User: The target is the quinol monooxygenase YgiN, from the Terrabacteria group.

Target sequence: MLIIAGSLRVAPEDRDGYVASLDNLIRTTRAKPGCLDFVIAADPVDPGRVNLLERWESEELLAAHQATADVPEPVTEILTDTVRKYSIASVGPVF

Starting antibody Fv: VH: QVQLVQSGAEVKKPGSSVKVSCKASGYTFSLHHMHWVRQAPGQGLEWIGVINNFLYLIAYNQKFKGRATITADKSTSTAYMELSSLRSEDTAVYYCARTTYVKETKGAYIDVWGQGTLVTVSS VL: QIQLTQSPSSLSASVGDRVTITCSASSSADLFYWYQQKPGKAPKAWIYKVTNLVSGVPSRFSGSGSGTDYTLTISSLQPEDFATYYCQQKYDNTYTFGGGTKVEIK

The predicted pose of the binder on its target:
Amino acid sequence: MLIIAGSLRVAPEDRDGYVASLDNLIRTTRAKPGCLDFVIAADPVDPGRVNLLERWESEELLAAHQATADVPEPVTEILTDTVRKYSIASVGPVF
Amino acid sequence: QVQLVQSGAEVKKPGSSVKVSCKASGYTFSLHHMHWVRQAPGQGLEWIGVINNFLYLIAYNQKFKGRATITADKSTSTAYMELSSLRSEDTAVYYCARTTYVKETKGAYIDVWGQGTLVTVSS
Amino acid sequence: QIQLTQSPSSLSASVGDRVTITCSASSSADLFYWYQQKPGKAPKAWIYKVTNLVSGVPSRFSGSGSGTDYTLTISSLQPEDFATYYCQQKYDNTYTFGGGTKVEIK
């Protein structure tokens, strides 16, 4: 299982338009084989921040998603990103 | 300031593969889409595919699906295009090209091209 | 498969002539572009979103069209305009180039 997570920054005035431009990508990706979760959302307290979380069953299913034809048009400049891929060794209850 | 510098010319035999690199400088690589386009000698332009370097999403021309593989490495600001099962009709100049943003230009378009990489496929 | 038929494939014209190049698509485009290419050089984006001139493109160039039929017009041809022009459409997340139109000195 894999997690892709982190945040990116855009100009505050562009953030909501950028997130809205991703609606179709989010809907179609959530329907793909191996997609366990797919979230790209505006941060509720930082107006320039967008949060990203993806969970995938396997490397192979992630790679199949990435090779898909749904490439959104580049709406605005992304100023920074901290997004990383994490290979998950184990999953358990929080406690 | 903005540059796309491609790998050097290659001579290949039919049935082999080629991997062309495109090193970006003078801008934030992860933030621009990258197209791959080829042109056979004396012929027109042919689109191969596009990658979103941030989301790592790729669209291919159906003609090349299964033979072309587009990848990128954010740590080195380098895009790659690999073409397998080469034939003589794959002889062409291969270009990488980046796009602008919708916000800046009211629509994205290609603003910077690499210098091109000649791939010659001969028996 | 998407087809994009560009006409004419070549033309000869004199400086000052009005030049018209057409592009016909098998399907209505999501996005539509024109490119200029000079021999031995990479192409340059020239017109995007049907009518928008790329920065630095002279105002003698114009684009028009909708649906499946698109036109590039040069109102008064200049020496630097002798080149090959390509149309390109985006449809269903794929891009297709036309065959090109070579504009030559008469």

Expert: Every structure and binding outcome discussed here is a computed prediction, not a measurement.

User: Numbering each chain sequentially, does VH L31M/L57P give the target a stronger partner than the starting design?

Expert: No, a far weaker one is predicted. In the starting design, VH Leu31 in CDR-H1 rests against target Ile78, and VH Leu57 in CDR-H2 against target Leu25 and His65. The variant cannot be placed reliably, so its contacts are unknown. Proline may distort CDR-H2, but neither replacement can be blamed alone. The starting design remains the current lead.

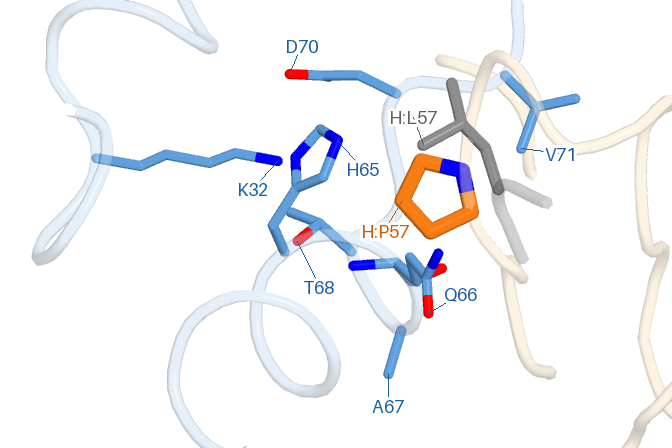
VH L57P laid onto the earlier pose near target His65 and Gln66, with the old side chain gray, the new one orange and target residues blue. Throughout, dashed lines are the polar contacts of just the one model drawn; some don't hold up in repeat predictions, and the text doesn't count them.

User: Summarise the binding consequence of VH V50Y/L57F.

Expert: Greatly reduced predicted binding. In CDR-H2, VH Val50 only grazes target Val71, while VH Leu57 meets target Leu25 and His65. Adding these rings together may disturb the loop's fit, but the resulting pose is too uncertain to show how.

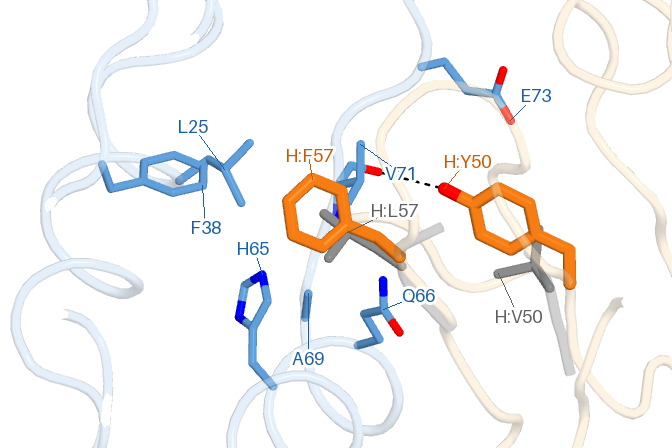
VH V50Y/L57F near target Leu25, His65 and Val71.

User: Does VH I58L with VL N93F reduce affinity for the target?

Expert: Yes, predicted affinity falls sharply. VH Ile58 shares a backbone hydrogen bond with target Gln66, and VL Asn93 in CDR-L3 hydrogen-bonds to target Asp70 and the Ala69 backbone. A phenylalanine side chain cannot form such bonds, which may matter, although this paired change yields no dependable pose.

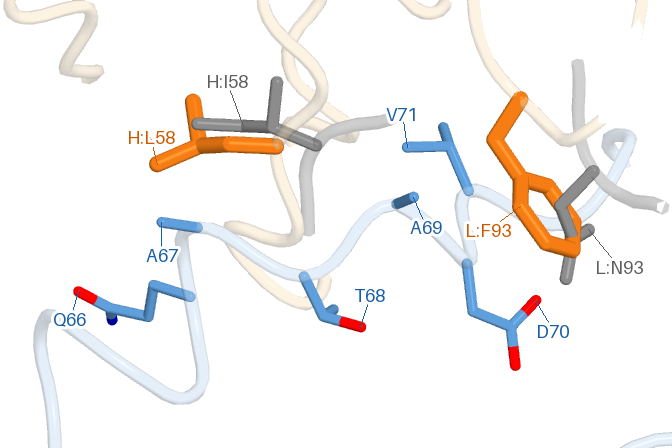
VH I58L and VL N93F near target Gln66, Ala69 and Asp70.

User: Does VH T99H make a stronger partner than the current lead?

Expert: Yes, a far stronger one in the prediction. VH Thr99 in CDR-H3 hardly reaches target Pro74, whereas histidine hydrogen-bonds to target Glu73. The longer side chain probably brings a donor within reach of that carboxylate. Contacts also form elsewhere with target Val71 and Thr80, although VH Val102 lets go of target Pro74 and Val75. This design becomes the current lead.

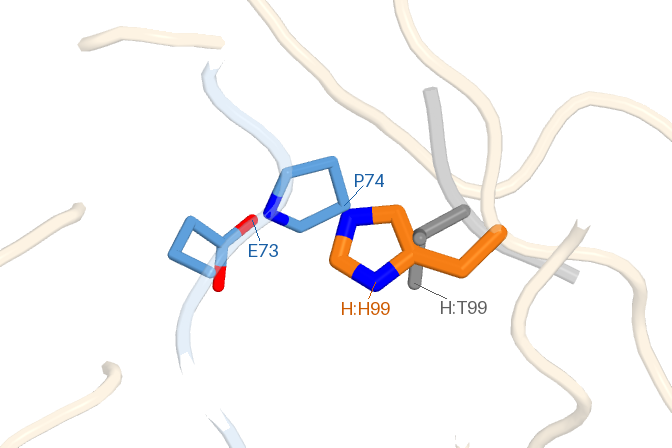
VH T99H beside target Glu73 and Pro74.

User: What does VH S30R/F54Q do to binding?

Expert: It reduces predicted binding. VH Ser30 hydrogen-bonds to target Asp81. Arginine makes a salt bridge there instead, but approaches the positive target Arg84, and VH Lys74 loses its own bridge to that aspartate. At VH 54, glutamine keeps phenylalanine's contact with target Leu8 but loses Ile78. Both repulsion and poorer nonpolar packing could contribute.

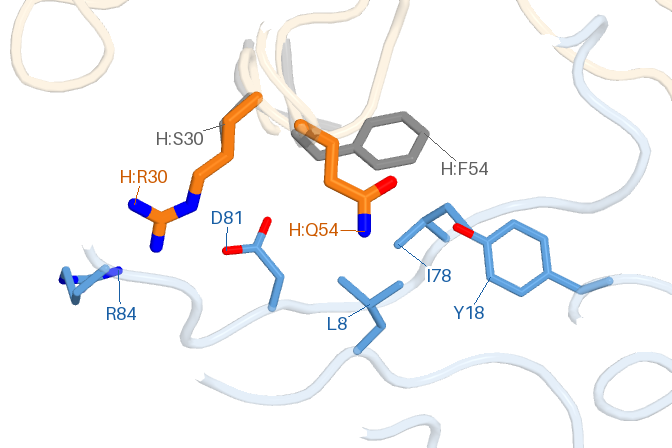
VH S30R/F54Q near target Leu8, Ile78, Asp81 and Arg84.

User: Does VH L31H/Y56G lower affinity?

Expert: No, it raises predicted affinity. VH Leu31 lies along target Ile78 through Asp81. Histidine still touches target Ile78 and Thr80, and adds hydrogen bonds to Asp81 and the Ile78 backbone. Glycine at VH 56 gives up most of tyrosine's contact with target Gln66, while VH Phe54 gains target Asp81 and Val83, and VH Leu55 gains target Leu52. The benefit may come from the new bonds, a resettled CDR-H2 or both. Both replacements join the current lead.

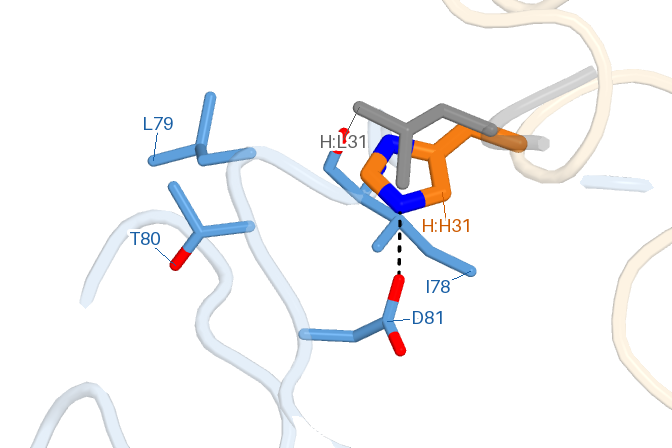
VH L31H beside target Ile78, Thr80 and Asp81.

User: Is VH H99D a stronger partner for the target?

Expert: No, it is modelled as a much weaker one. Aspartate loses histidine's hydrogen bond to target Glu73 and only brushes Pro74. VH Val102 regains contacts with target Pro74 and Val75, but these do not compensate. Exchanging a donor for a negative charge near a glutamate is the likely problem.

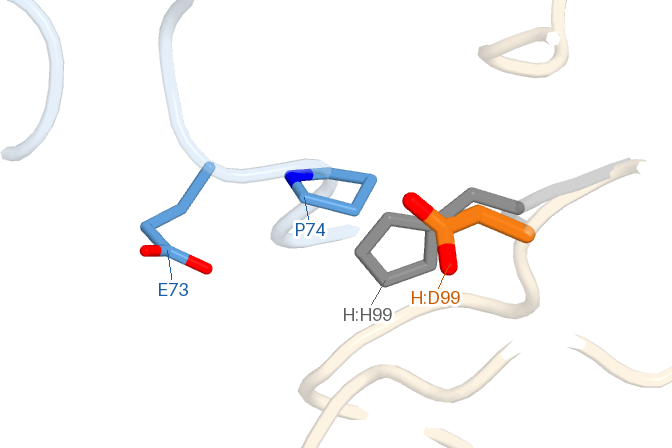
VH H99D beside target Glu73 and Pro74.

User: Sum up the effect of VH A108D with VL Y95W.

Expert: Reduced binding is expected. VH 108 touches target Pro74 as either residue, but tryptophan at VL 95 loses tyrosine's hydrogen bond to target Glu73 and finds no lasting contact. VH His99 and VL Tyr33 also lose their bonds to that glutamate. The added acid, the larger ring or both may unsettle this network.

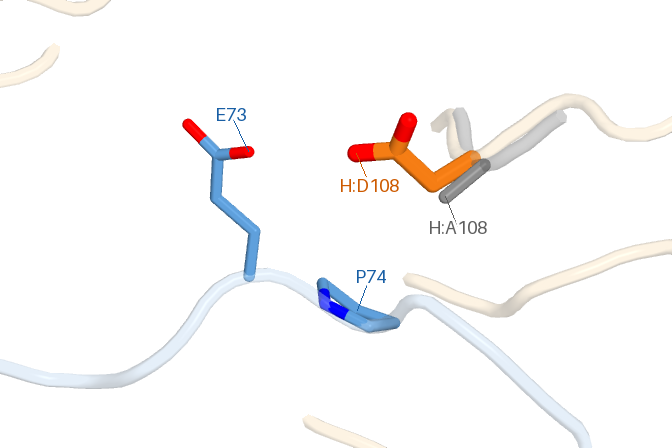
VH A108D near target Glu73 and Pro74.

User: Does VH H31Y/F54R weaken affinity?

Expert: No, computed affinity stays about the same. Tyrosine at VH 31 lies along target Ile78 through Asp81, trading histidine's hydrogen bonds for one to the Asp81 backbone. Arginine at VH 54 loses phenylalanine's contacts with target Leu8, Ile78 and Val83, but keeps Asp81 and hydrogen-bonds to Tyr18. Gains and losses may cancel, and the current lead stays.

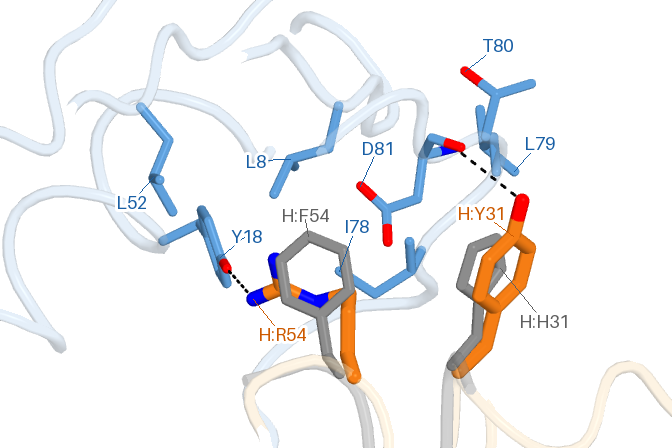
VH H31Y/F54R near target Leu8, Tyr18, Ile78 and Asp81.

User: Could VH L57T/Y101N give the target a stronger partner?

Expert: No, the prediction is a far weaker one. Threonine at VH 57 loses leucine's contacts with target Leu25, His65 and Gln66, though it bonds to the Asp70 backbone. In CDR-H3, VH Tyr101 covers target Pro74, Val75 and Thr76, whereas asparagine touches only Glu77. These smaller, polar side chains probably sacrifice too much packing between them.

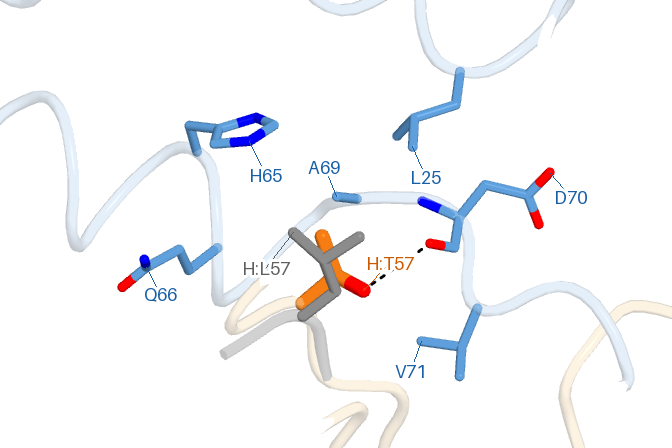
VH L57T near target Leu25, His65, Ala69 and Asp70.

User: What is the binding consequence of VH F54L?

Expert: Enhanced binding is predicted. Leucine keeps phenylalanine's contacts with target Leu8, Asp81 and Val83 and drops Ile78. A smaller, branched side chain may sit more comfortably on this largely nonpolar patch, but the contacts alone do not explain the gain. This design is now the current lead.

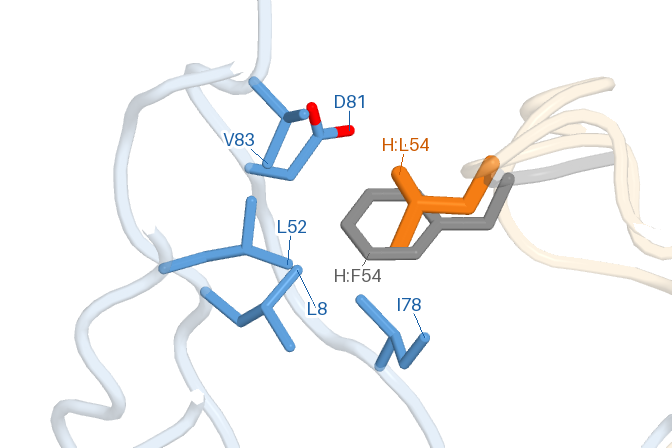
VH F54L among target Leu8, Ile78, Asp81 and Val83.

User: Does VL K90R reduce affinity?

Expert: No, it leaves predicted affinity essentially as is. VL Lys90 in CDR-L3 forms a salt bridge with target Glu73. Arginine stays against that glutamate without the bridge and hydrogen-bonds to the backbone of target Val71. This looks like an even exchange, and lysine is retained.

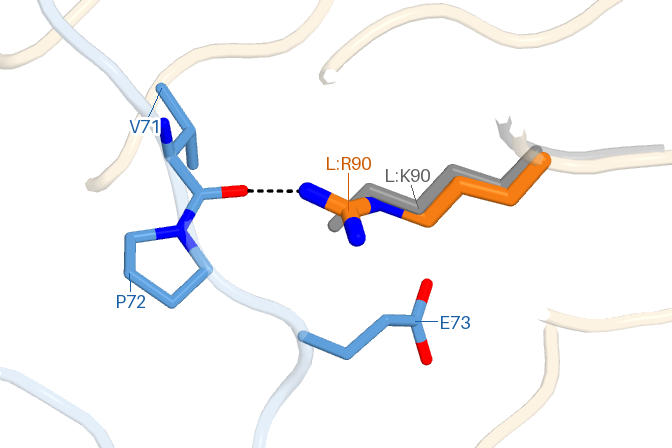
VL K90R beside target Val71, Pro72 and Glu73.

User: Does VH L57G with VL N93M make a stronger partner?

Expert: No, a much weaker one is expected. VH Leu57 nestles against target Leu25, His65, Gln66 and Ala69, a surface that glycine scarcely reaches. Methionine at VL 93 still touches target Asp70 but loses asparagine's hydrogen bonds to the Ala69 and Val71 backbone. VH Leu54 and Leu55 also lose nonpolar contacts. Either replacement could account for much of the drop.

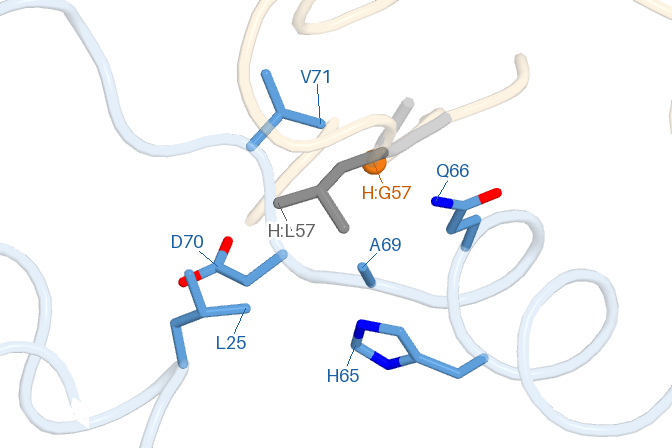
VH L57G near target Leu25, His65, Gln66 and Ala69.

User: Summarise what VL L31I means for binding.

Expert: Practically unaltered predicted binding. Leucine and isoleucine at this CDR-L1 position both lean on target Glu73, consistent with their similar size and chemistry. The current lead keeps leucine.

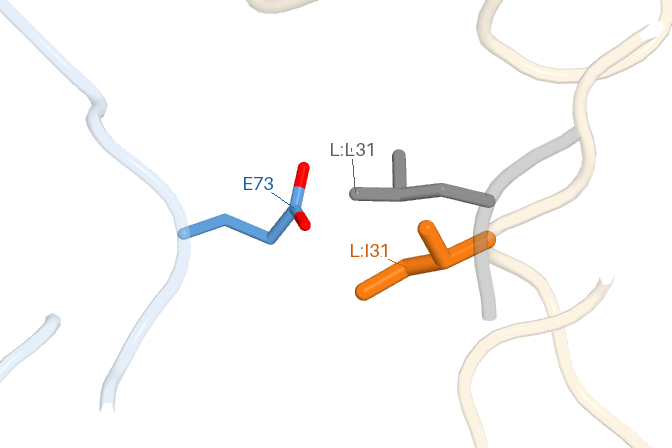
VL L31I beside target Glu73.

User: Does VH L57W cost affinity?

Expert: No, modelled affinity is about level. Tryptophan keeps target Leu25 and Ala69 and exchanges His65 and Gln66 for Leu22 and Ile40. The site apparently accepts a large ring that finds other nonpolar partners, but the replacement is not carried forward.

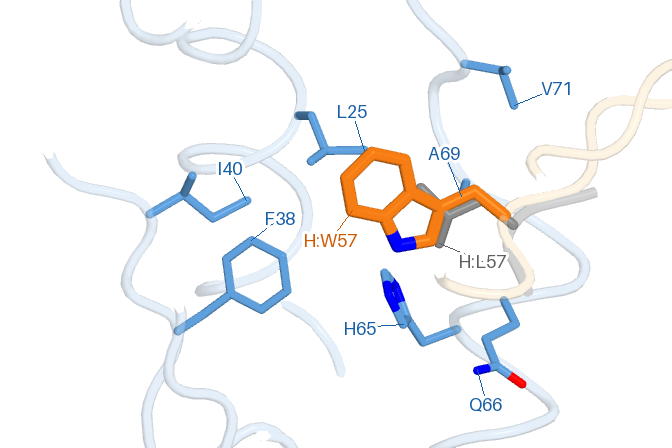
VH L57W near target Leu25, Ile40 and Ala69.

User: Is VH L54Y/L55H a stronger partner than the current lead?

Expert: No, it is predicted to be far weaker. VH Leu54 contacts target Leu8, Asp81 and Val83, whereas tyrosine meets only Ile78. VH Leu55 touches target Leu52 and bonds through its backbone to target Gln66, and histidine trades these for a hydrogen bond to target Tyr18. Lost packing against the target's strands is a plausible cause, though the replacements' effects cannot be separated.

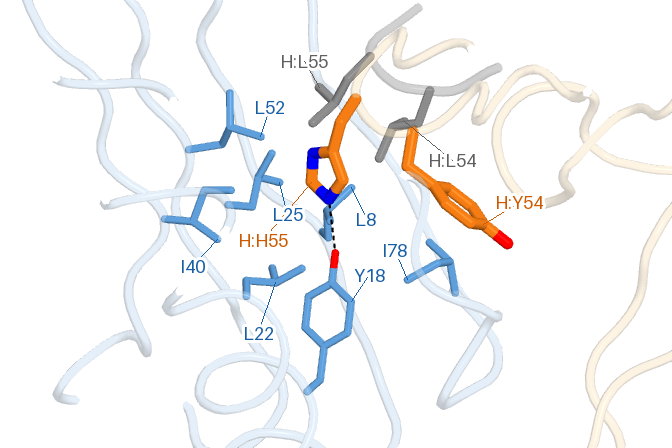
VH L54Y/L55H near target Leu8, Tyr18, Leu52 and Ile78.

User: How does VL L31Y affect binding?

Expert: Predicted binding is about the same. Tyrosine rests against target Glu73 as leucine does, and its hydroxyl gains no hydrogen bond to the target. The position seems tolerant, and leucine stays.

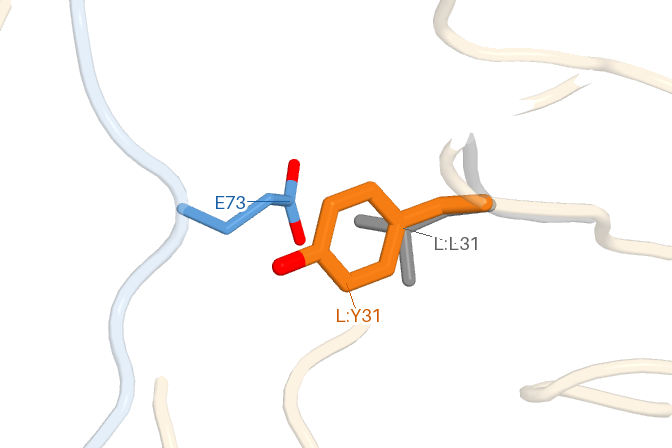
VL L31Y beside target Glu73.

User: Does VH Y101L reduce affinity?

Expert: Yes, it reduces predicted affinity. VH Tyr101 spans target Pro74 through Glu77, while leucine reaches only Val75 and Thr76. VH His99 also loses touch with target Pro74. The broad ring probably covers this loop better, and tyrosine is kept.

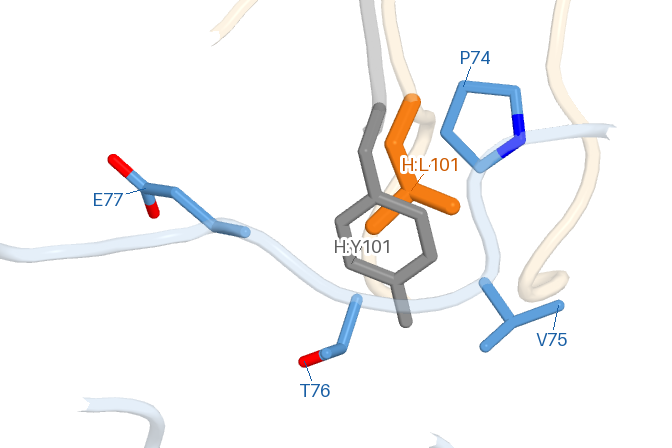
VH Y101L along target Pro74, Val75, Thr76 and Glu77.

User: Which design is best overall?

Expert: The one carrying VH L31H/F54L/Y56G/T99H, with VL unchanged. Its predicted binding is far better than the starting design's, and its interface is modelled with confidence.

Its sequence: VH: QVQLVQSGAEVKKPGSSVKVSCKASGYTFSHHHMHWVRQAPGQGLEWIGVINNLLGLIAYNQKFKGRATITADKSTSTAYMELSSLRSEDTAVYYCARHTYVKETKGAYIDVWGQGTLVTVSS VL: QIQLTQSPSSLSASVGDRVTITCSASSSADLFYWYQQKPGKAPKAWIYKVTNLVSGVPSRFSGSGSGTDYTLTISSLQPEDFATYYCQQKYDNTYTFGGGTKVEIK

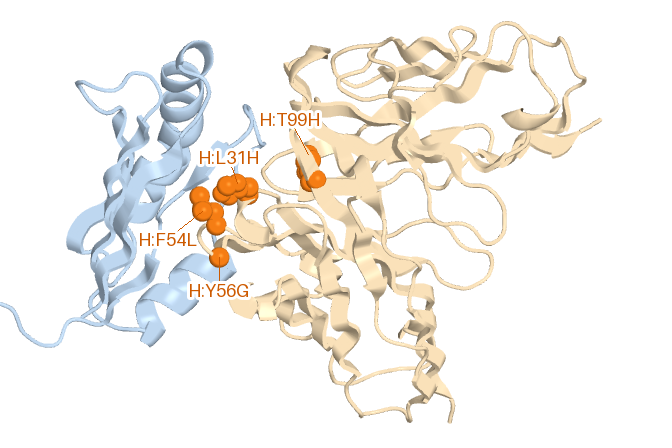
The whole complex, with the target pale blue, the binder pale orange and the side chains that differ from the start as orange spheres.

User: What does this target want from a binder?

Expert: The predictions favor hydrogen-bond donors and positive charge around target Glu73, supplied by VH His99 and VL Tyr33, Tyr95 and Lys90. Histidine at VH 99 has the clearest support from single replacements. Along the same target loop, they favor a broad ring at VH 101 and probably asparagine at VL 93 to bond with the backbone.

In CDR-H2, they favor nonpolar side chains: VH Leu54 against target Leu8 and Val83, VH Leu55 against target Leu52, and leucine or tryptophan at VH 57 against target Leu25. VH His31, which bonds to target Ile78 and Asp81, is favored together with VH Gly56. There is some latitude, since VL 31 accepts isoleucine or tyrosine, VL 90 accepts arginine, and VH Arg54 is tolerated alongside VH Tyr31.

The predictions argue against aspartate at VH 99 and leucine at VH 101. Less certainly, because the evidence comes from paired replacements, they discourage small residues or proline at VH 57, polar rings at VH 54 and 55 together, nonpolar residues at VL 93, and changes that strip the hydrogen bonds from target Glu73.